# Editing an antibody against an XRE family transcriptional regulator

The target, a regulator from Pseudomonadota: MTNFGKELRKIRLDLGITLYDMASAIGVSSAMLSSVETGKKPAPAQMVEQLASRYPQVKARYSEFASLADQTKTDVKVRLGSDQKANELAVAFARKFDELSAQDIQDLMAVFKRKP

The starting antibody Fv: VH: QVQLQQSGPELVKPGASVKISCKASGYTFTDIYINWVKQRPGQGLEWIGRIVLDEGHINYSEKFKGKATLTADKSSSTAYMHLSSLTSVDSAVYFCARRNDTDTPEGEYIYWGQGTSVTVSS VL: DILLTQSPAILSVSPGERVSLSCRASQSVYVFLHWYQQRTNGSPRPLIKYAKTLVSGIPSRFSGSGSGTDFTLNINSVESEDIADYFCQQNDGGELTFGAGTKLELK

Predicted starting complex, target first:
Amino acid sequence: MTNFGKELRKIRLDLGITLYDMASAIGVSSAMLSSVETGKKPAPAQMVEQLASRYPQVKARYSEFASLADQTKTDVKVRLGSDQKANELAVAFARKFDELSAQDIQDLMAVFKRKP
Amino acid sequence: QVQLQQSGPELVKPGASVKISCKASGYTFTDIYINWVKQRPGQGLEWIGRIVLDEGHINYSEKFKGKATLTADKSSSTAYMHLSSLTSVDSAVYFCARRNDTDTPEGEYIYWGQGTSVTVSS
Amino acid sequence: DILLTQSPAILSVSPGERVSLSCRASQSVYVFLHWYQQRTNGSPRPLIKYAKTLVSGIPSRFSGSGSGTDFTLNINSVESEDIADYFCQQNDGGELTFGAGTKLELK
């Protein structure tokens, strides 16, 4: 189960509702919601907004759920600006992503944590 | 077939406490919701609270906080409701009702226990 | 709190009559409205789940309709065994809420 699915399940436990109830409330099939939560399909683009419109618990944590939903995807888009060095970094990152070691990932995350 | 078997009738004096059991029989070992409901003679149904049998998550109706305490024993698939400081208004039939929390695409069934009569008399 | 209002409170019928029982919610509960039958000294028996889905083993003379705030339970030809209390229930927003019920009596 994805982290997205785990957090949705915690909300369901608090509300005493089932996966079927939640899927029905946001207008998707139970099979679709189950597939997203178990990582078989990426979360559809509108799903976090649909959940937030129906569940204040998701709305209050919107950016967190948006991040968790993004983690179900197989790709992300990075907008390339006019800074040629930053663009070179983005392209190198995309080409080398599958080659990063656990240590490489840790070092990169440390750099990002230093940014406010 | 899934069944909920509740403990037998209780006749008690004011100020006493009772503990009602609700045993889920069948082959369910997933997290399930056990809801507790009160029905006074000739009156409607009132929700008391809910416990997730395996995980132990609990929610109470505001009306029943301090009156009811919900617990569960995963190994016996049994939920319990403790009612404290009983008075005549606590005389009622108490039901447990089950819902599954399931990641399956199928809808759930709601099953009810047979009810437990509690009579508070001086 | 969501309030469920049922009407009529009491309905007297003869076998073979068609009846409709109403349940109105104080705010939308979408399709999360369920119907139960309770005979004297009995446990609630599910009839209709999710507004209109007939529970397995329930006779086809029972049907449900509605969504949002207005819901109806229909019995298209009442049988003597249908004499009971009928109530609606919702589970939207973390609490179970029940209607006060409609008593179906023999005329």

The site comprised helical residues, including Arg9, Arg12, Leu13, Tyr20, Asp21 and Arg54, and a loop from Gly16 to Thr18. Antibody residues are marked VH or VL and numbered sequentially along each chain; unmarked residues are the target's.

Every structure and binding outcome here was predicted, and nothing was measured. Each candidate was compared with its parent, the best design up to then.

## VH p.Arg50Ile/p.Thr102Ile/p.Gly107Ile

We began with VH Arg50, in CDR-H2, which hydrogen-bonded to the Asp14 backbone and lay against Gly16. In CDR-H3, VH Thr102 grazed Leu19 and VH Gly107 grazed Tyr20. Predicted affinity fell sharply. No reliable pose emerged, perhaps because the isoleucines together crowded the interface.

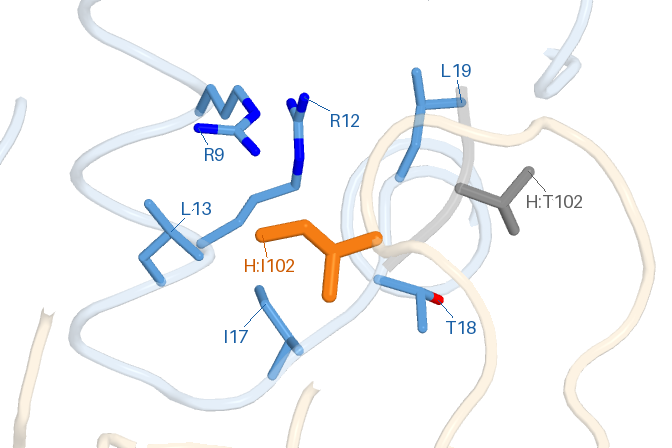
VH p.Thr102Ile near Arg9, Arg12, Leu13 and Leu19, with the old side chain gray, the new orange and target residues blue. Here and below, any dashes link polar atoms that lie close in one sampled model; only those that persist from model to model count as bonds in the text.

## VH p.Tyr33Val/p.Asp101Gln/p.Glu106Met

VH Tyr33, in CDR-H1, rested on Leu13, Gly16 and Ile17 and hydrogen-bonded to the Arg12 and Ile17 backbones. VH Asp101 paired with Arg9, while VH Glu106 had no stable partner. The result was a steep fall in predicted affinity, with no convincing pose. Losing the tyrosine's ring and hydroxyl, or the salt bridge, could explain it.

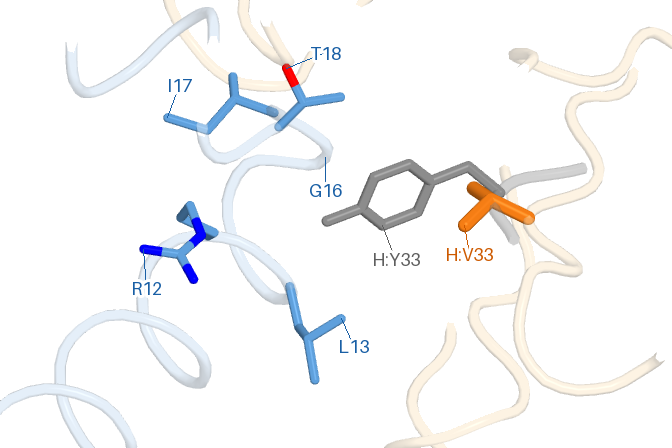
VH p.Tyr33Val, overlaid on the parent's pose, near Arg12, Leu13, Gly16 and Ile17.

## VH p.Tyr33Arg and VL p.Tyr50Phe/p.Gly94Lys

Alongside VH Tyr33 and its backbone bonds, this candidate changed VL Tyr50, in CDR-L2, which lay on Tyr20 and hydrogen-bonded to Asp21. VL Gly94, in CDR-L3, brushed Leu15. Predicted affinity fell a long way, and placement was uncertain. Both tyrosine hydroxyls were gone, plausibly taking their bonds with them.

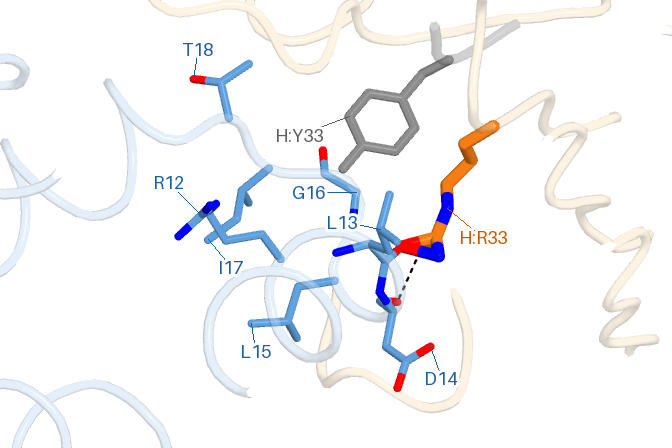
VH p.Tyr33Arg beside the target stretch from Arg12 to Thr18.

## VH p.Tyr33Arg/p.Glu55Asp/p.Asp103Leu

Here the same edit at VH Tyr33 came with changes to VH Glu55, which skimmed Leu13, and VH Asp103, which rested on Leu19. Predicted affinity fell heavily, without a dependable pose. A flexible, positive arginine probably made a poor substitute for a flat ring near Arg12, though it was never tested alone.

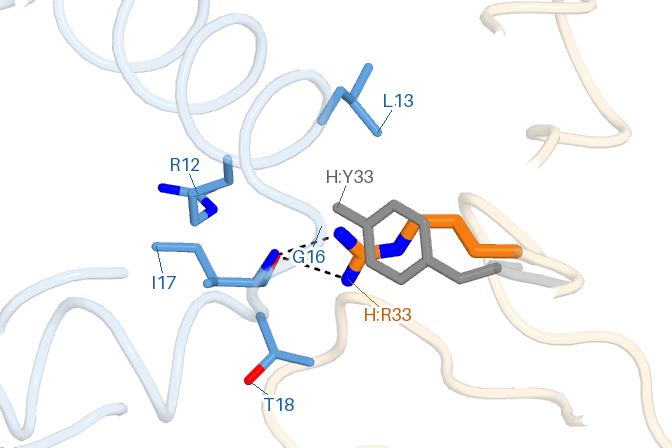
VH p.Tyr33Arg near Arg12, Leu13, Gly16 and Ile17.

## VH p.Thr104Ser/p.Gly107Glu and VL p.Gly93Ser

These positions had only glancing contacts: VH Thr104 with Ser30, VH Gly107 with Tyr20, and VL Gly93 with Leu15. Predicted affinity rose sharply, and this candidate became the parent.

VH Ser104 settled on Thr18 and made backbone-to-backbone bonds with Leu19 and Tyr20. VH Glu107 lay against Tyr20, while VL Ser93 still only brushed Leu15. VH Asp103 traded Leu19 for a salt bridge with Arg9, and VH Thr102 reached Leu13. CDR-H3 seemed to have reseated, perhaps helped by the smaller serine.

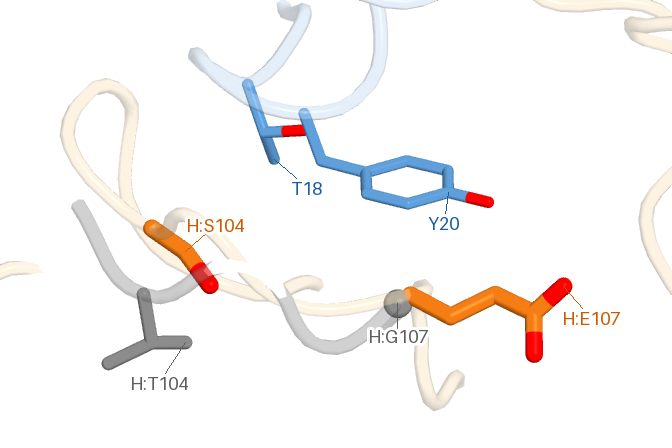
VH p.Thr104Ser/p.Gly107Glu near Thr18 and Tyr20, with the old binder overlaid on the new pose.

## VH p.Thr102Val/p.Pro105Glu and VL p.Ser93Gly

VH Thr102 now touched Leu13, the backbone of VH Pro105 bonded to Ser30, and VL Ser93 grazed Leu15. With a rise in predicted affinity, these edits were carried forward.

VH Val102 nestled against Arg9, Arg12 and Leu13, its backbone bonding to Arg12 and Leu19. Swapping a hydroxyl for a methyl likely suited the leucine and the arginines' hydrocarbon stems. VH Glu105 kept the Ser30 bond and added one to Ser34. The restored VL Gly93 made no lasting contact.

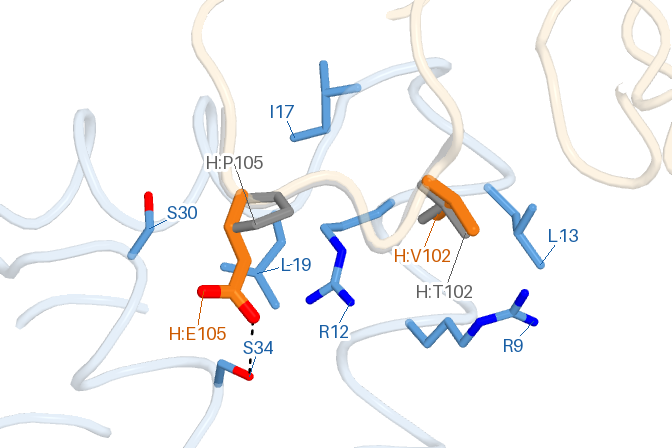
VH p.Thr102Val/p.Pro105Glu with Arg9, Arg12, Leu13, Ser30 and Ser34.

## VH p.Tyr33Trp and VL p.Tyr30Gln/p.Asp92Tyr

VH Tyr33 still bonded to the Arg12 and Ile17 backbones. At Arg54, VL Tyr30 of CDR-L1 supplied packing and VL Asp92 a salt bridge. Predicted affinity fell.

VH Trp33 touched Leu13 and Gly16 but made neither backbone bond. VL Gln30 bonded to the Ala25 backbone, and VL Tyr92 hydrogen-bonded to Arg54. Those gains apparently could not replace the lost hydroxyl and charge pair.

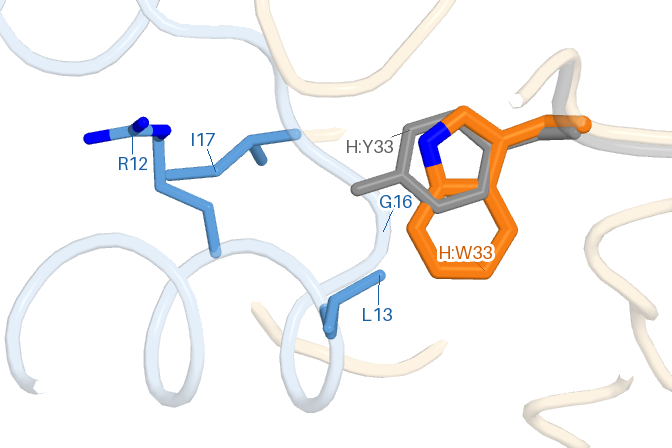
VH p.Tyr33Trp near Arg12, Leu13, Gly16 and Ile17.

## VH p.Arg50Gln/p.Tyr109Lys and VL p.Tyr30Leu

VH Arg50 bonded to the Asp14 backbone and touched Gly16, VH Tyr109 had no steady contact, and VL Tyr30 leaned on Arg54. Predicted affinity rose, giving us a new parent.

VH Gln50 only skimmed the target, but VH Asn59 gained bonds to the Leu13 and Asp14 backbones, possibly using room the arginine had left. VL Leu30 covered both Ala25 and Arg54, while VH Lys109 found no partner. Credit could not be assigned to one edit.

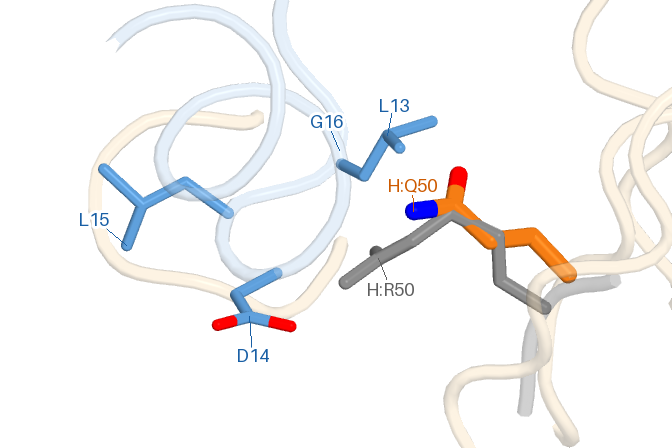
VH p.Arg50Gln beside Leu13, Asp14, Leu15 and Gly16.

## VH p.Ser104Tyr/p.Glu107Leu and VL p.Tyr50Lys

These residues all met Tyr20: VH Ser104 backbone to backbone, VH Glu107 by hydrogen bonding and packing, and VL Tyr50 by packing, while also bonding to Asp21. A large fall in predicted affinity followed, and the pose was unresolved. Added bulk and lost polar partners may have disrupted this cluster.

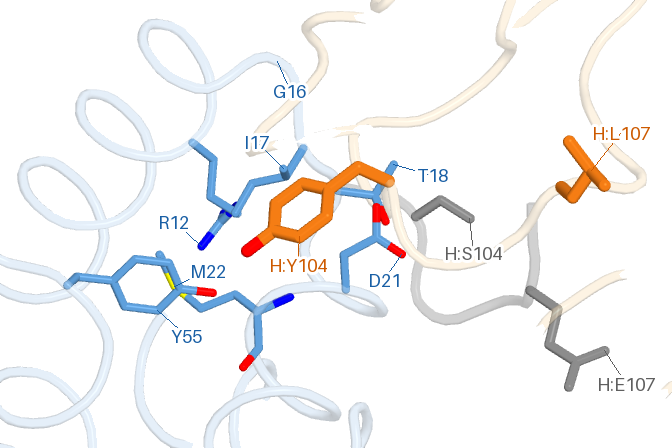
VH p.Ser104Tyr/p.Glu107Leu, overlaid on the parent's pose, with Ile17, Thr18 and Asp21.

## VH p.Glu55Asp/p.Asp103Leu/p.Glu107Asp

VH Glu55 grazed Arg9 and Leu13, VH Asp103 now paired with Arg9 and Arg12, and VH Glu107 held Tyr20. Predicted affinity fell steeply, leaving no trustworthy pose. Leucine could not form salt bridges, and the shorter VH Asp107 may have fallen short of Tyr20.

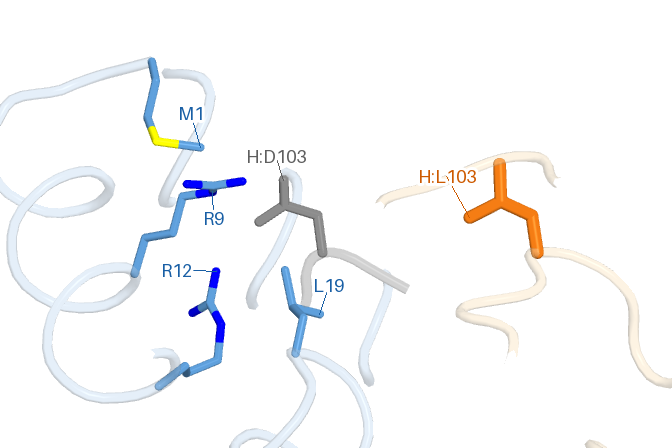
VH p.Asp103Leu, overlaid on the parent's pose, near Arg9, Arg12 and Leu19.

## VH p.Arg99Leu/p.Val102Ala and VL p.Gly94Thr

VH Arg99 paired with Asp21 and bonded to the Gly16 backbone. VH Val102 sat against Arg9, Arg12 and Leu13, and VL Gly94 brushed Asp14 and Leu15. This candidate's predicted affinity fell far below the parent's, with no secure placement. Removing a charge pair while shrinking a packed side chain was the likely cost.

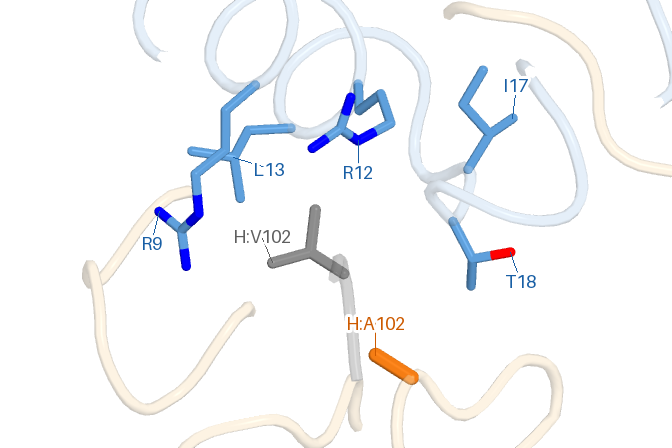
VH p.Val102Ala, overlaid on the parent's pose, near Arg9, Arg12 and Leu13.

## VH p.Val102Gly/p.Ser104Arg/p.Glu107Lys

Within CDR-H3, VH Val102 packed by Leu13, while VH Ser104 and VH Glu107 bonded to Tyr20. Predicted affinity fell drastically, and no clear pose formed. Glycine presumably left a gap, and the new positive charges may have suited a loop near Arg9 and Arg12 poorly.

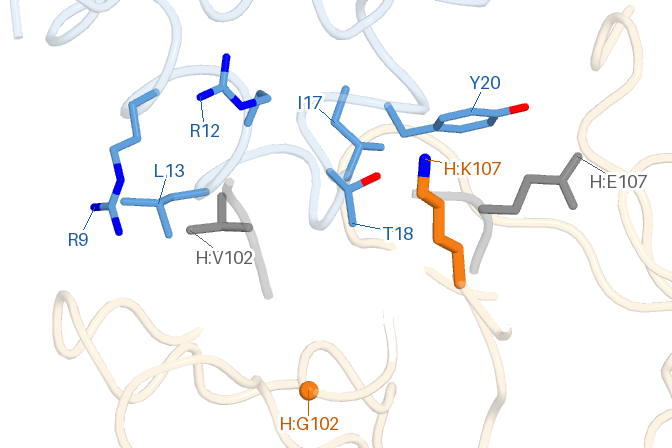
VH p.Val102Gly/p.Glu107Lys, overlaid on the parent's pose, with Arg9, Arg12, Leu13 and Tyr20.

## VH p.Ser104Thr and VL p.Asp92Ser/p.Gly94Ala

VH Ser104 bonded to the Tyr20 backbone, VL Asp92 paired with Arg54, and VL Gly94 skimmed Asp14 and Leu15. There was a fall in predicted affinity.

VH Thr104 kept the backbone bond and touched Thr18, and VL Ala94 grazed Leu15, but VL Ser92 lost Arg54. The missing salt bridge seemed the simplest explanation, although VH Asn59 also released Asp14 and VH Val102 stopped packing on Arg12.

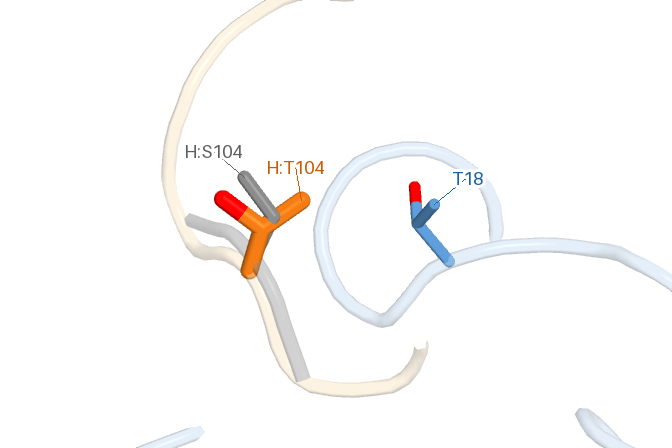
VH p.Ser104Thr beside Thr18.

## VH p.Asn59Gln/p.Asn100Leu/p.Asp103Gly

VH Asn59 bonded to the Leu13 and Asp14 backbones, VH Asn100 brushed Thr18, and VH Asp103 engaged Arg9 and Arg12. Predicted affinity fell sharply, with no credible pose. Glycine removed the charge facing the arginines, and the longer glutamine may have misplaced its amide.

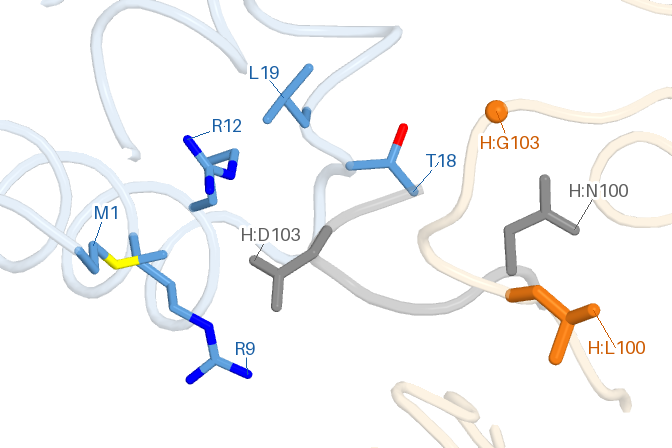
VH p.Asp103Gly/p.Asn100Leu, overlaid on the parent's pose, with Arg9, Arg12 and Thr18.

## VH p.Val52Ile/p.Val102Asn and VL p.Phe32Met

VH Val52 touched Leu13, VH Val102 lay against Arg9, Arg12 and Leu13, and VL Phe32 covered Asp21, Ser24 and Ala25. The fall in predicted affinity was large.

VH Ile52 retained Leu13, but VH Asn102 merely grazed Tyr20, and VL Met32 lost Ser24. VH Tyr33 lost its bond to Arg12, and both VH His57 and VH Asn59 lost theirs to Asp14. A polar amide probably fitted the valine's niche badly, shifting the interface.

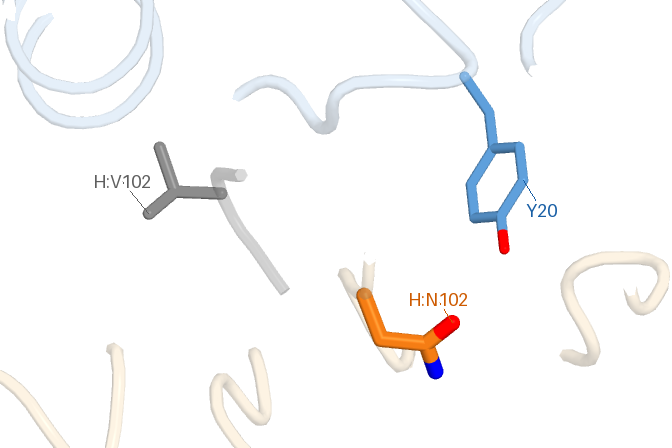
VH p.Val102Asn with Tyr20, the old binder overlaid on the new pose.

## What this target wanted

The best design was the eighth candidate, with a confident modelled interface and predicted affinity far above the start. It carried VH p.Arg50Gln/p.Thr102Val/p.Thr104Ser/p.Pro105Glu/p.Gly107Glu/p.Tyr109Lys and VL p.Tyr30Leu.

Its sequence: VH: QVQLQQSGPELVKPGASVKISCKASGYTFTDIYINWVKQRPGQGLEWIGQIVLDEGHINYSEKFKGKATLTADKSSSTAYMHLSSLTSVDSAVYFCARRNDVDSEEEEKIYWGQGTSVTVSS VL: DILLTQSPAILSVSPGERVSLSCRASQSVLVFLHWYQQRTNGSPRPLIKYAKTLVSGIPSRFSGSGSGTDFTLNINSVESEDIADYFCQQNDGGELTFGAGTKLELK

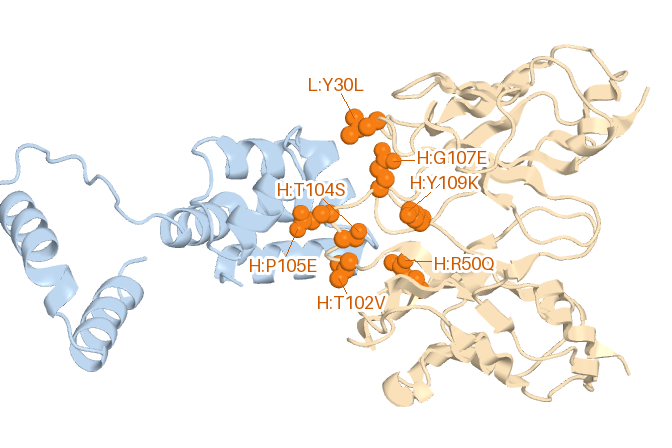
The final complex, target pale blue and binder pale orange, with side chains that differ from the start as orange spheres.

Since edits always came in groups, individual roles remained inferences. The predictions favored a closely seated CDR-H3: compact, nonpolar VH Val102 by Leu13, acidic VH Asp103 facing Arg9 and Arg12, small VH Ser104 at the Tyr20 backbone, and glutamates at VH 105 and 107 reaching Ser34 and Tyr20.

Around that loop, they favored VH Tyr33 and VH Asn59 bonding to exposed target backbone, VH Arg99 and VL Tyr50 meeting Asp21, and VL Asp92 pairing with Arg54. Hydrophobic VL Leu30 and VL Phe32 covered Ala25.

The changes to avoid, on these predictions, were replacing VH Tyr33, removing the salt bridges, shrinking VH Val102 or making it polar, and putting bulky side chains at VH 104.